The target is a transcriptional regulator of the Spx/MgsR family, from the Terrabacteria group.

Target sequence: MLKLYCYDRCSTCKKALKWLDDKGIAYEAMDIKTDHPDEGTLRKYYSMSGLPLKRFFNASGIPYREMELSQKLPEMSEDEQLALLATNGMLVKRPLVVGDDFVLTGFKEKEWAEKLL

Starting minibinder sequence: DLRRRIRRAIRELIRALRPYVSEDILENTVRSYFDDVELMEEYTPGDVEVIMEDFFEQFDIPVSDPAIRRRARRIIFRILRLYRLLRAQ

Structure prediction before any mutation:
Amino acid sequence: MLKLYCYDRCSTCKKALKWLDDKGIAYEAMDIKTDHPDEGTLRKYYSMSGLPLKRFFNASGIPYREMELSQKLPEMSEDEQLALLATNGMLVKRPLVVGDDFVLTGFKEKEWAEKLL
Amino acid sequence: DLRRRIRRAIRELIRALRPYVSEDILENTVRSYFDDVELMEEYTPGDVEVIMEDFFEQFDIPVSDPAIRRRARRIIFRILRLYRLLRAQ
């Protein structure tokens, strides 16, 4: 039912998985590096989310900082940003949760409780 | 030793941000955040700023006071350096 994109060495993802398990919430786990969504899928998730597109970017990662995305993203179109996210799963904010009609990016316990409990 | 210094720095960060948080921020959750920050050989002031803004977004911390912002930035830089030293061992 839920799709959850994670990276197995991610401490925040581990906390999120434990939170889901403790609440008895079922999910299908996906590896964000090897199974990350393609551009079309990311566009679908973004439109479902109601979140700013910047919430889909992993700002704590080296690619984000090396590409200077904090400066460049405001100059990029949404189409360009989605294309960029599709090139590298490590650019995508994790955990990424996809429900039937919502998407969550990053583990924010209050947001997750609102959608999942 | 380095792990203890990291924990102390994280507690210092949480204390500095207390005026902006309506609920307690859990030390272990903050540590998990910094565990996940990809480490660089060196950090420009811009790199630290990006990480600080991401941290504020992650924990919903709307810091407006420039002095508290500067203090948080300094503490975050120290945490990043401590993690770099820990990884170098």

Every structure and binding outcome here comes from computation, not experiment.

## Candidate 1

Problem: Binder loop residue E38 lies against target G61 and I62 and hydrogen-bonds with S60, I62 and R65, while binder I51, in helix 3, rests on target R65. Relative to the starting design, would E38I with I51T be expected to raise or lower binding?

Solution: Lower it greatly, most likely, so the starting design remains the running best. The candidate cannot be placed reliably on the target. Losing the glutamate's hydrogen bonding or the isoleucine's nonpolar bulk could be responsible.

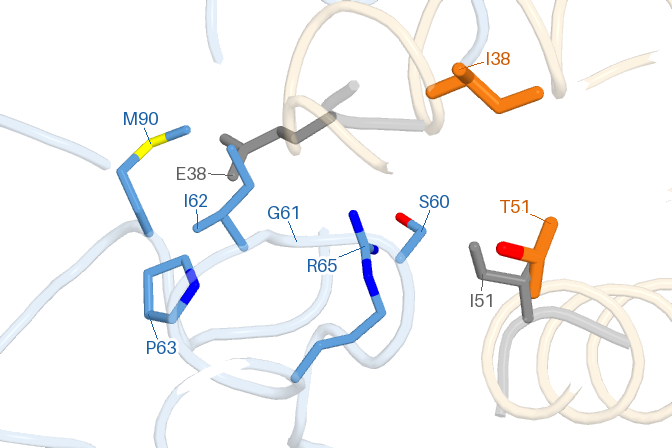
E38I and I51T are overlaid on the earlier pose near target S60, I62 and R65, with old side chains gray, new ones orange and target residues blue. Each close-up shows one of several predicted models, with close polar atoms joined by dashes; only those that persist from model to model count as bonds in the text.

## Candidate 2

Problem: Binder Q58, in helix 3, hydrogen-bonds to the backbone of target F107. How does predicted binding shift, if at all, with Q58D?

Solution: It shifts downward, and the replacement is dropped. D58 forms a salt bridge with target K93, but the backbone bond disappears, as does the bridge from binder E57 to target K108. Aspartate is shorter than glutamine and lacks its donor group, which may explain the lost backbone bond.

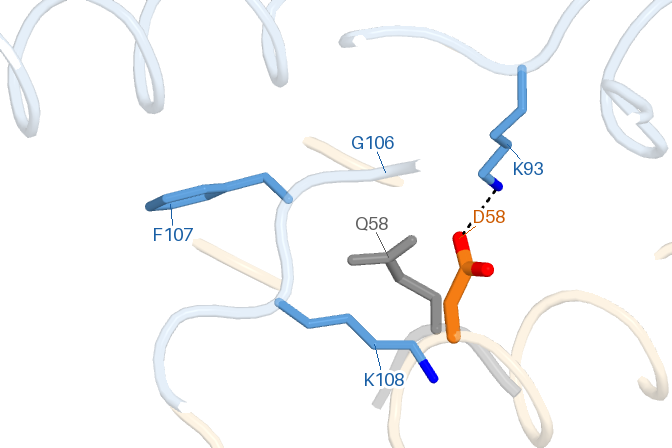
Q58D is shown with target K93, F107 and K108.

## Candidate 3

Problem: Binder D36, in helix 2, sits against target C10 and S11 and hydrogen-bonds to the S11 and T12 backbone and the T12 side chain. Binder Q58 bonds to target F107's backbone. Evaluate D36N with Q58D: is the predicted binder better, worse or equivalent?

Solution: Much worse, and neither is kept. N36 touches target C10 and bonds to R94, abandoning S11 and T12, while D58 again pairs with target K93. Since Q58D alone costs less, D36N probably adds harm. A negative carboxylate likely suits the backbone NH groups at the start of this target helix better than a neutral amide does.

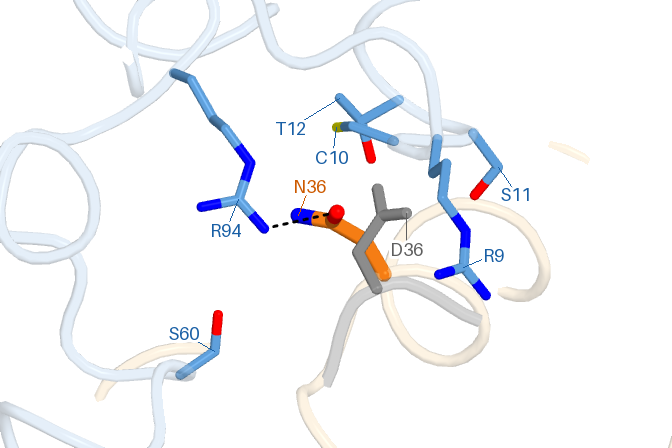
D36N is shown with target C10, S11, T12 and R94.

## Candidate 4

Problem: In binder helix 2, N28 only grazes target K15, and S32 rests on target S11. Where is N28D with S32A predicted to land relative to the running best?

Solution: Above it, and both replacements carry forward. A32 contacts target K15 as well as S11, while D28 still only grazes K15. Alanine favors helices and fits close packing, and aspartate may attract the lysine from a distance, but their contributions cannot be separated.

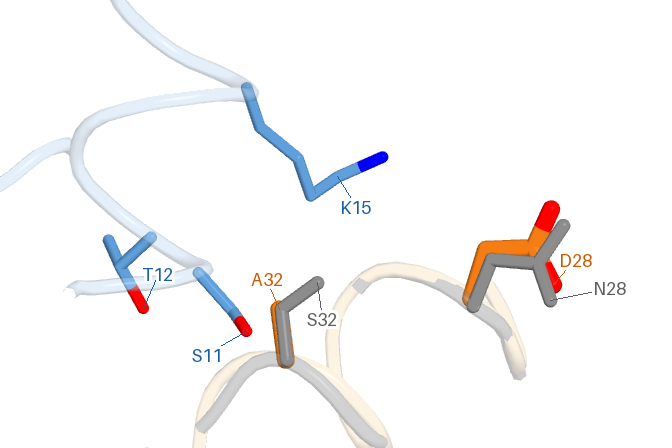
S32A and N28D are shown with target S11, T12 and K15.

## Candidate 5

Problem: Binder loop residue Y43 makes marginal contact with target R65. Would Y43F be expected to raise or lower binding relative to the running best?

Solution: Raise it, most likely, and F43 joins the running best. It has no lasting target contact itself. Binder D47 gains a salt bridge with target R65, while binder M40 and T29 lose their packing against target R65 and K15, respectively. The benefit of removing the hydroxyl seems indirect, perhaps through rearrangement around the arginine.

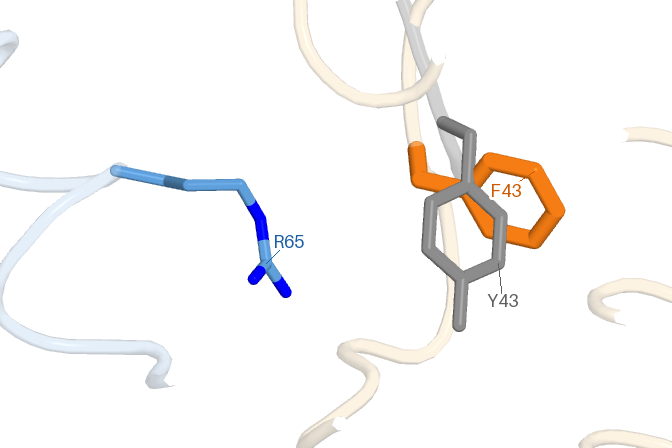
Y43F is shown with target R65.

## Candidate 6

Problem: Binder loop residue L26 has no consistent target partner, and T29, in helix 2, just brushes target K15. Can you tell how predicted binding shifts with L26K and T29L?

Solution: It shifts upward, making this the running best. K26 forms a salt bridge with target E109, and L29 settles against target K15 and F107, although binder E57 stops packing against target R55. The added charge pair and nonpolar contact may both help.

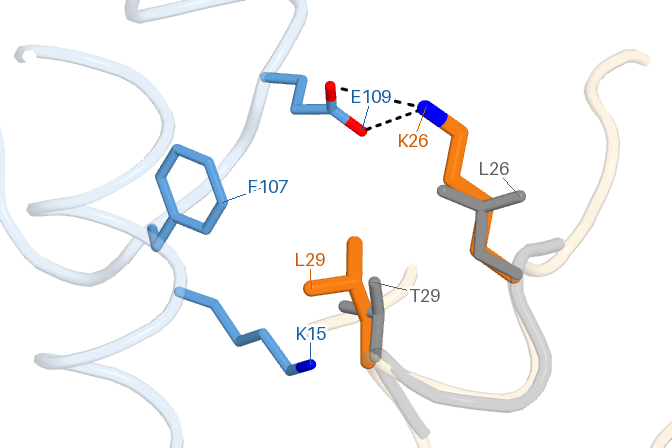
T29L and L26K are shown with target K15, F107 and E109.

## Candidate 7

Problem: Binder K26 now pairs with target E109. Evaluate K26M: is the predicted binder better, worse or equivalent?

Solution: Much worse, so K26 stays. No dependable bound arrangement emerges. Methionine is similar to lysine in size but uncharged, so this lone replacement suggests that the positive charge matters here.

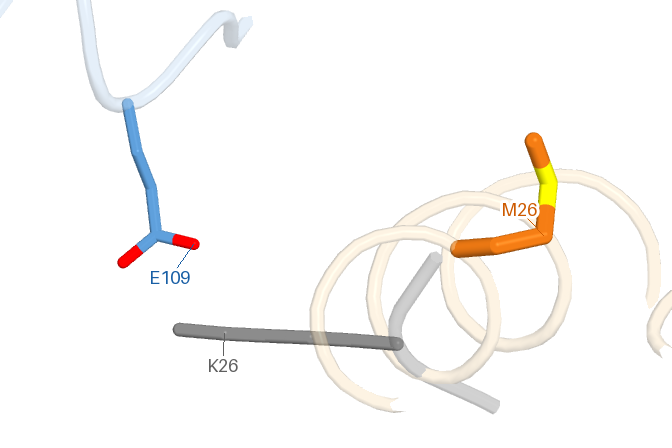
K26M is overlaid on the earlier pose beside target E109.

## Candidate 8

Problem: Binder L29 lies against target K15 and F107, and binder D36 hydrogen-bonds to target S11 and T12. Where is L29F with D36E predicted to land relative to the running best?

Solution: Below it, and both are discarded. F29 keeps the leucine's partners. E36 retains the bond to target S11's backbone and gains a salt bridge with R94, but no longer bonds to T12. Glutamate may be too long for this site, though the bulkier ring at 29 could also contribute.

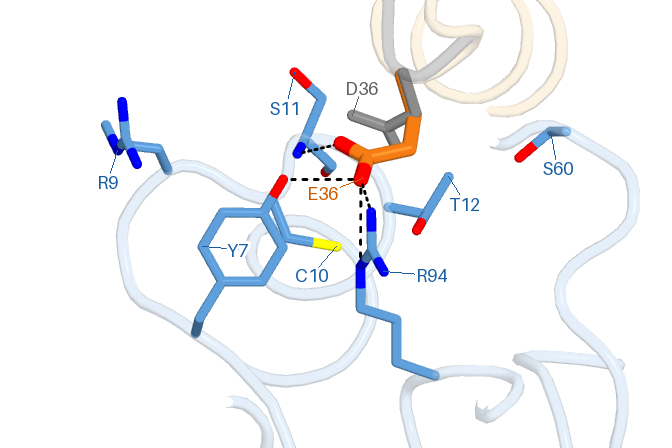
D36E is shown with target C10, S11, T12 and R94.

## Candidate 9

Problem: Binder A32 contacts target S11 and K15. Binder D54, in helix 3, touches target A59 and forms a salt bridge with K93. Would A32K with D54K be expected to raise or lower binding?

Solution: Lower it sharply, most likely, leaving the running best unchanged. The modelled placement is too uncertain to give contacts. Each new lysine would face a target lysine, so repulsion is plausible, as is crowding at position 32.

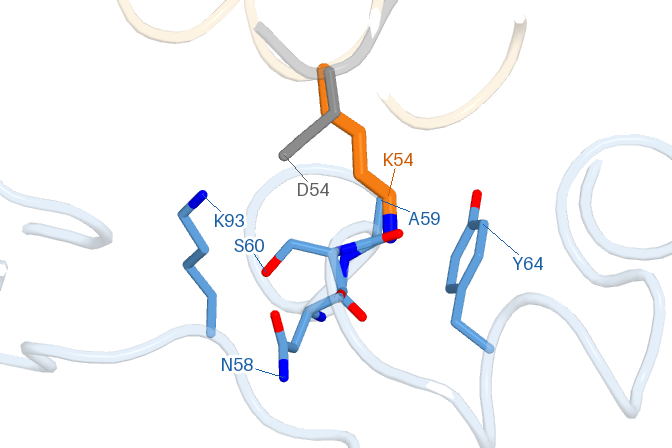
D54K is overlaid on the earlier pose near target A59, S60 and K93.

## Candidate 10

Problem: In binder helix 3, D47 and I51 both press against target R65, with D47 also forming a salt bridge to it. How does predicted binding shift, if at all, with D47N and I51F?

Solution: It shifts far downward, and neither carries forward. N47 has no stable target contact, and F51 meets target S60 instead. Binder V50 also loses target R65, and binder M40 loses target E66. Together, the replacements appear to dismantle the acidic and nonpolar cradle around the arginine.

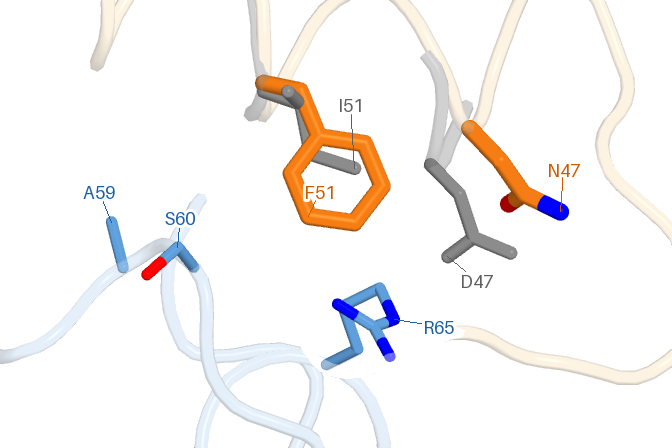
I51F and D47N are shown with target A59, S60 and R65.

## Candidate 11

Problem: Binder L29 touches target K15 and F107, while binder D36 bonds to target S11 and T12. Evaluate L29D with D36M: is the predicted binder better, worse or equivalent?

Solution: Much worse, so the running best stands. D29 gains a salt bridge with target K15 but leaves F107, and M36 merely rests on target T12. The bridge from binder K26 to target E109 also goes. Methionine cannot reproduce aspartate's hydrogen bonds, and the new charge pair apparently fails to offset the combined losses.

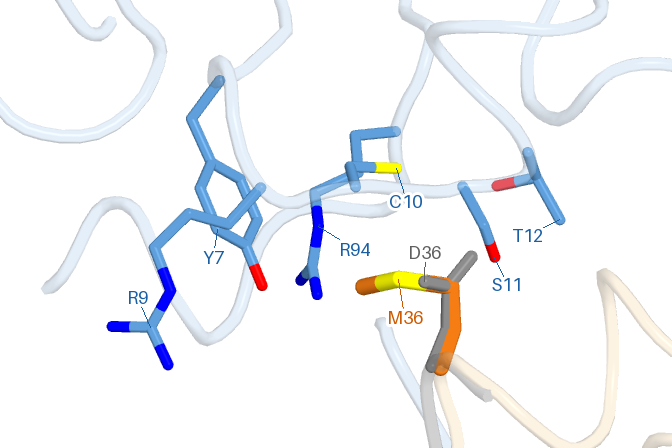
D36M is shown with target C10, S11, T12 and R94.

## Candidate 12

Problem: Binder L29 contacts target K15 and F107, and binder V50, in helix 3, lies against target Y64 and R65. Where is L29E with V50E predicted to land relative to the running best?

Solution: Below it, and the pair is dropped. E29 keeps target K15 but loses F107 and sits near the like-charged E109. E50 trades its former partners for a hydrogen bond and packing with target S70, and binder I51 loses target R65. Both sites may prefer nonpolar side chains, though neither replacement is tested alone.

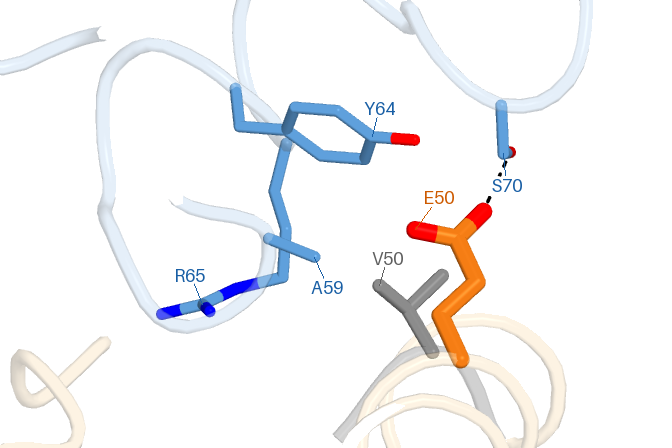
V50E is shown with target Y64, R65 and S70.

## Candidate 13

Problem: Binder D54 touches target A59 and pairs with K93. Relative to the running best, would D54E be expected to raise or lower binding?

Solution: Neither; predicted binding is about the same, and D54 stays. E54 preserves these contacts, although binder A32 loses touch with target K15. Negative charge seems more important here than exact length.

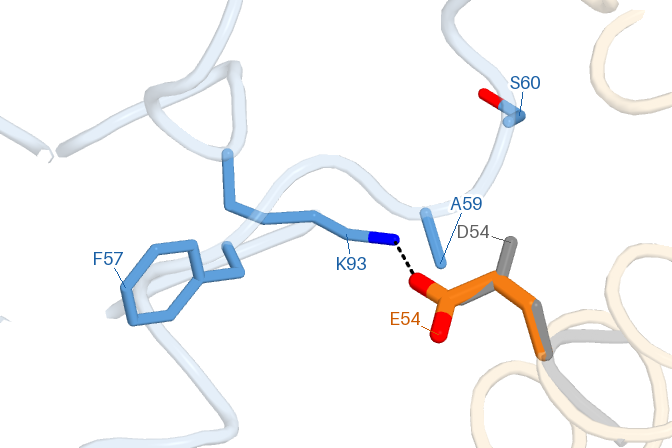
D54E is shown with target A59, S60 and K93.

## Candidate 14

Problem: In the running best, binder D28 lies against target K15 and forms a salt bridge with it. Binder E57, in helix 3, bridges to target R55 and K108, and its backbone bonds to K108. How does predicted binding shift with D28L and E57W?

Solution: It shifts downward, so neither is adopted. L28 still touches target K15, and W57 lies against target R55 and K108 with the backbone bond intact. The salt bridges at both positions vanish, suggesting that packing alone is a poor substitute beside these basic residues.

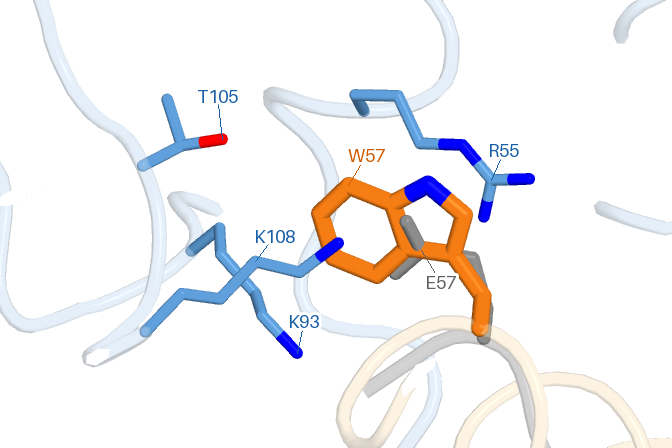
E57W is shown with target R55, K93 and K108.

## Candidate 15

Problem: Binder E38 hydrogen-bonds with target S60, I62 and R65, and binder D54 pairs with target K93. Evaluate E38Y with D54N: is the predicted binder better, worse or equivalent?

Solution: Worse, and the running best holds. Y38 keeps the backbone bond to target S60 and touches I62, but loses the bonds to I62 and R65. N54 exchanges its salt bridge for a hydrogen bond to target S60, and binder V50 loses target Y64 and R65. Removing either carboxylate could account for the decline.

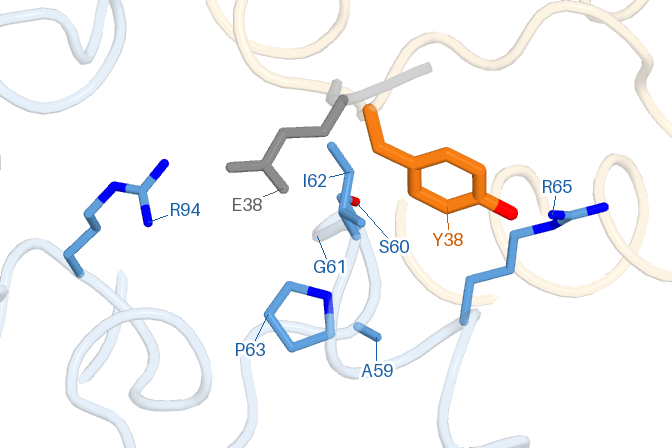
E38Y is shown with target S60, G61, I62 and R65.

## Candidate 16

Problem: Binder A32 rests on target S11 and K15, while binder E38 bonds with target S60, I62 and R65. Where is A32Q with E38P predicted to land relative to the running best?

Solution: Far below it, and both are set aside. Q32 keeps alanine's partners, but binder D28 loses target K15. P38 still touches target G61 and I62 and bonds to R65, yet loses the bonds to S60 and I62. Proline has neither a backbone NH nor a carboxylate, a likely cause, although glutamine's bulk may also matter.

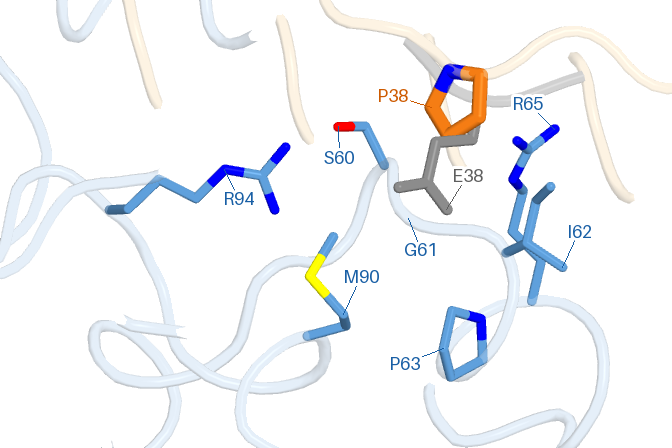
E38P is shown with target S60, G61, I62 and R65.

## Candidate 17

Problem: In the binder's loops, V37 skims target S60, and D60 forms a salt bridge with target K108. Would V37D with D60E be expected to raise or lower binding?

Solution: Lower it greatly, most likely, so neither is retained. The complex is too uncertain for contacts to explain why. One possibility is that another acid between binder D36 and E38 disturbs that loop, but the longer side chain at 60 cannot be ruled out.

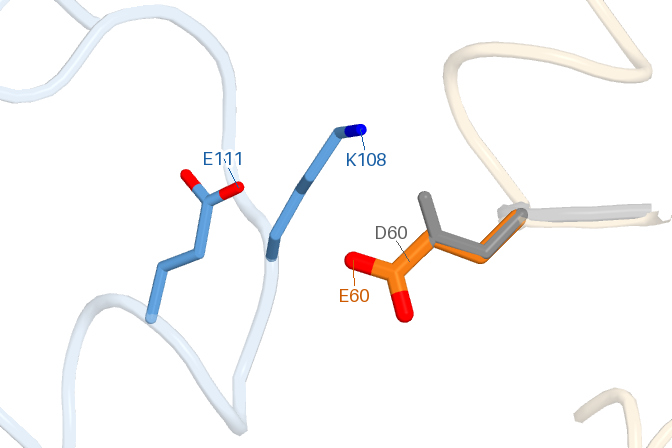
D60E is overlaid on the earlier pose near target K108 and E111.

## Candidate 18

Problem: Binder loop residue E23 scarcely reaches target K110, while binder E57 forms salt bridges with target R55 and K108. How does predicted binding shift, if at all, with E23Y and E57D?

Solution: It doesn't shift appreciably, and the running best is kept. Y23 finds no regular partner. D57 retains the backbone bond to target K108, but its side chain pairs with target K54 instead. This basic patch seems able to accommodate either acid.

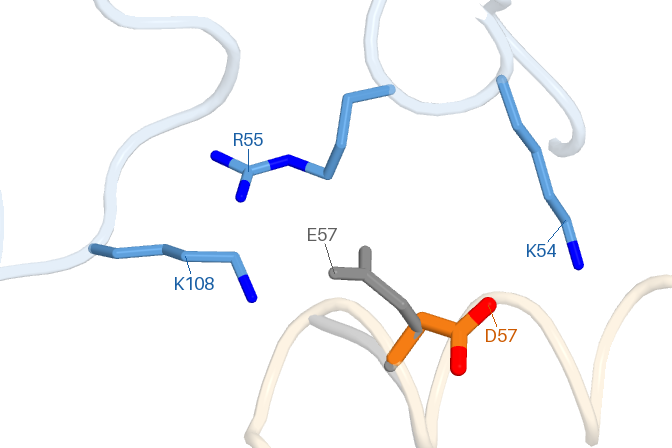
E57D is shown with target K54, R55 and K108.

## The overall best design

Candidate 6 is the overall best, carrying L26K, N28D, T29L, S32A and Y43F. It is predicted to bind far better than the starting design, with a confidently modelled interface.

Final sequence: DLRRRIRRAIRELIRALRPYVSEDIKEDLVRAYFDDVELMEEFTPGDVEVIMEDFFEQFDIPVSDPAIRRRARRIIFRILRLYRLLRAQ

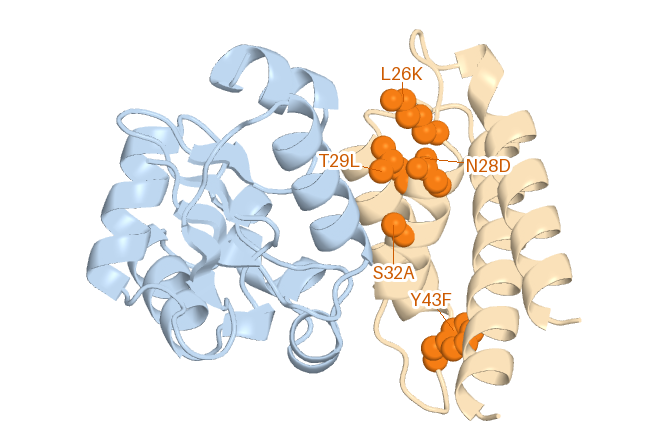
The whole final complex shows the target in pale blue and the binder in pale orange, with side chains that differ from the start as orange spheres.

## What this target wants

The predictions favor aspartate at binder position 36, bonding to target S11 and T12, and glutamate at 38, engaging target S60, I62 and R65. Every candidate replacing either fares worse, though always with a second replacement present. Glutamine at 58 suits the backbone of target F107.

They also favor complementary charges: lysine at binder position 26 for target E109, and acids at 28, 47, 54, 57 and 60 for target K15, R65, K93, R55 and K108. Either acid appears acceptable at 54 and 57. For packing, they favor leucine at 29 against target K15 and F107, a small alanine at 32, and valine and isoleucine at 50 and 51 around target Y64 and R65. Phenylalanine at 43 seems to help indirectly.

The predictions argue against neutralizing or reversing the paired charges, placing acids at binder positions 29, 37, 50 or 58, enlarging 32, and giving up hydrogen bonds to the target's backbone for a new salt bridge.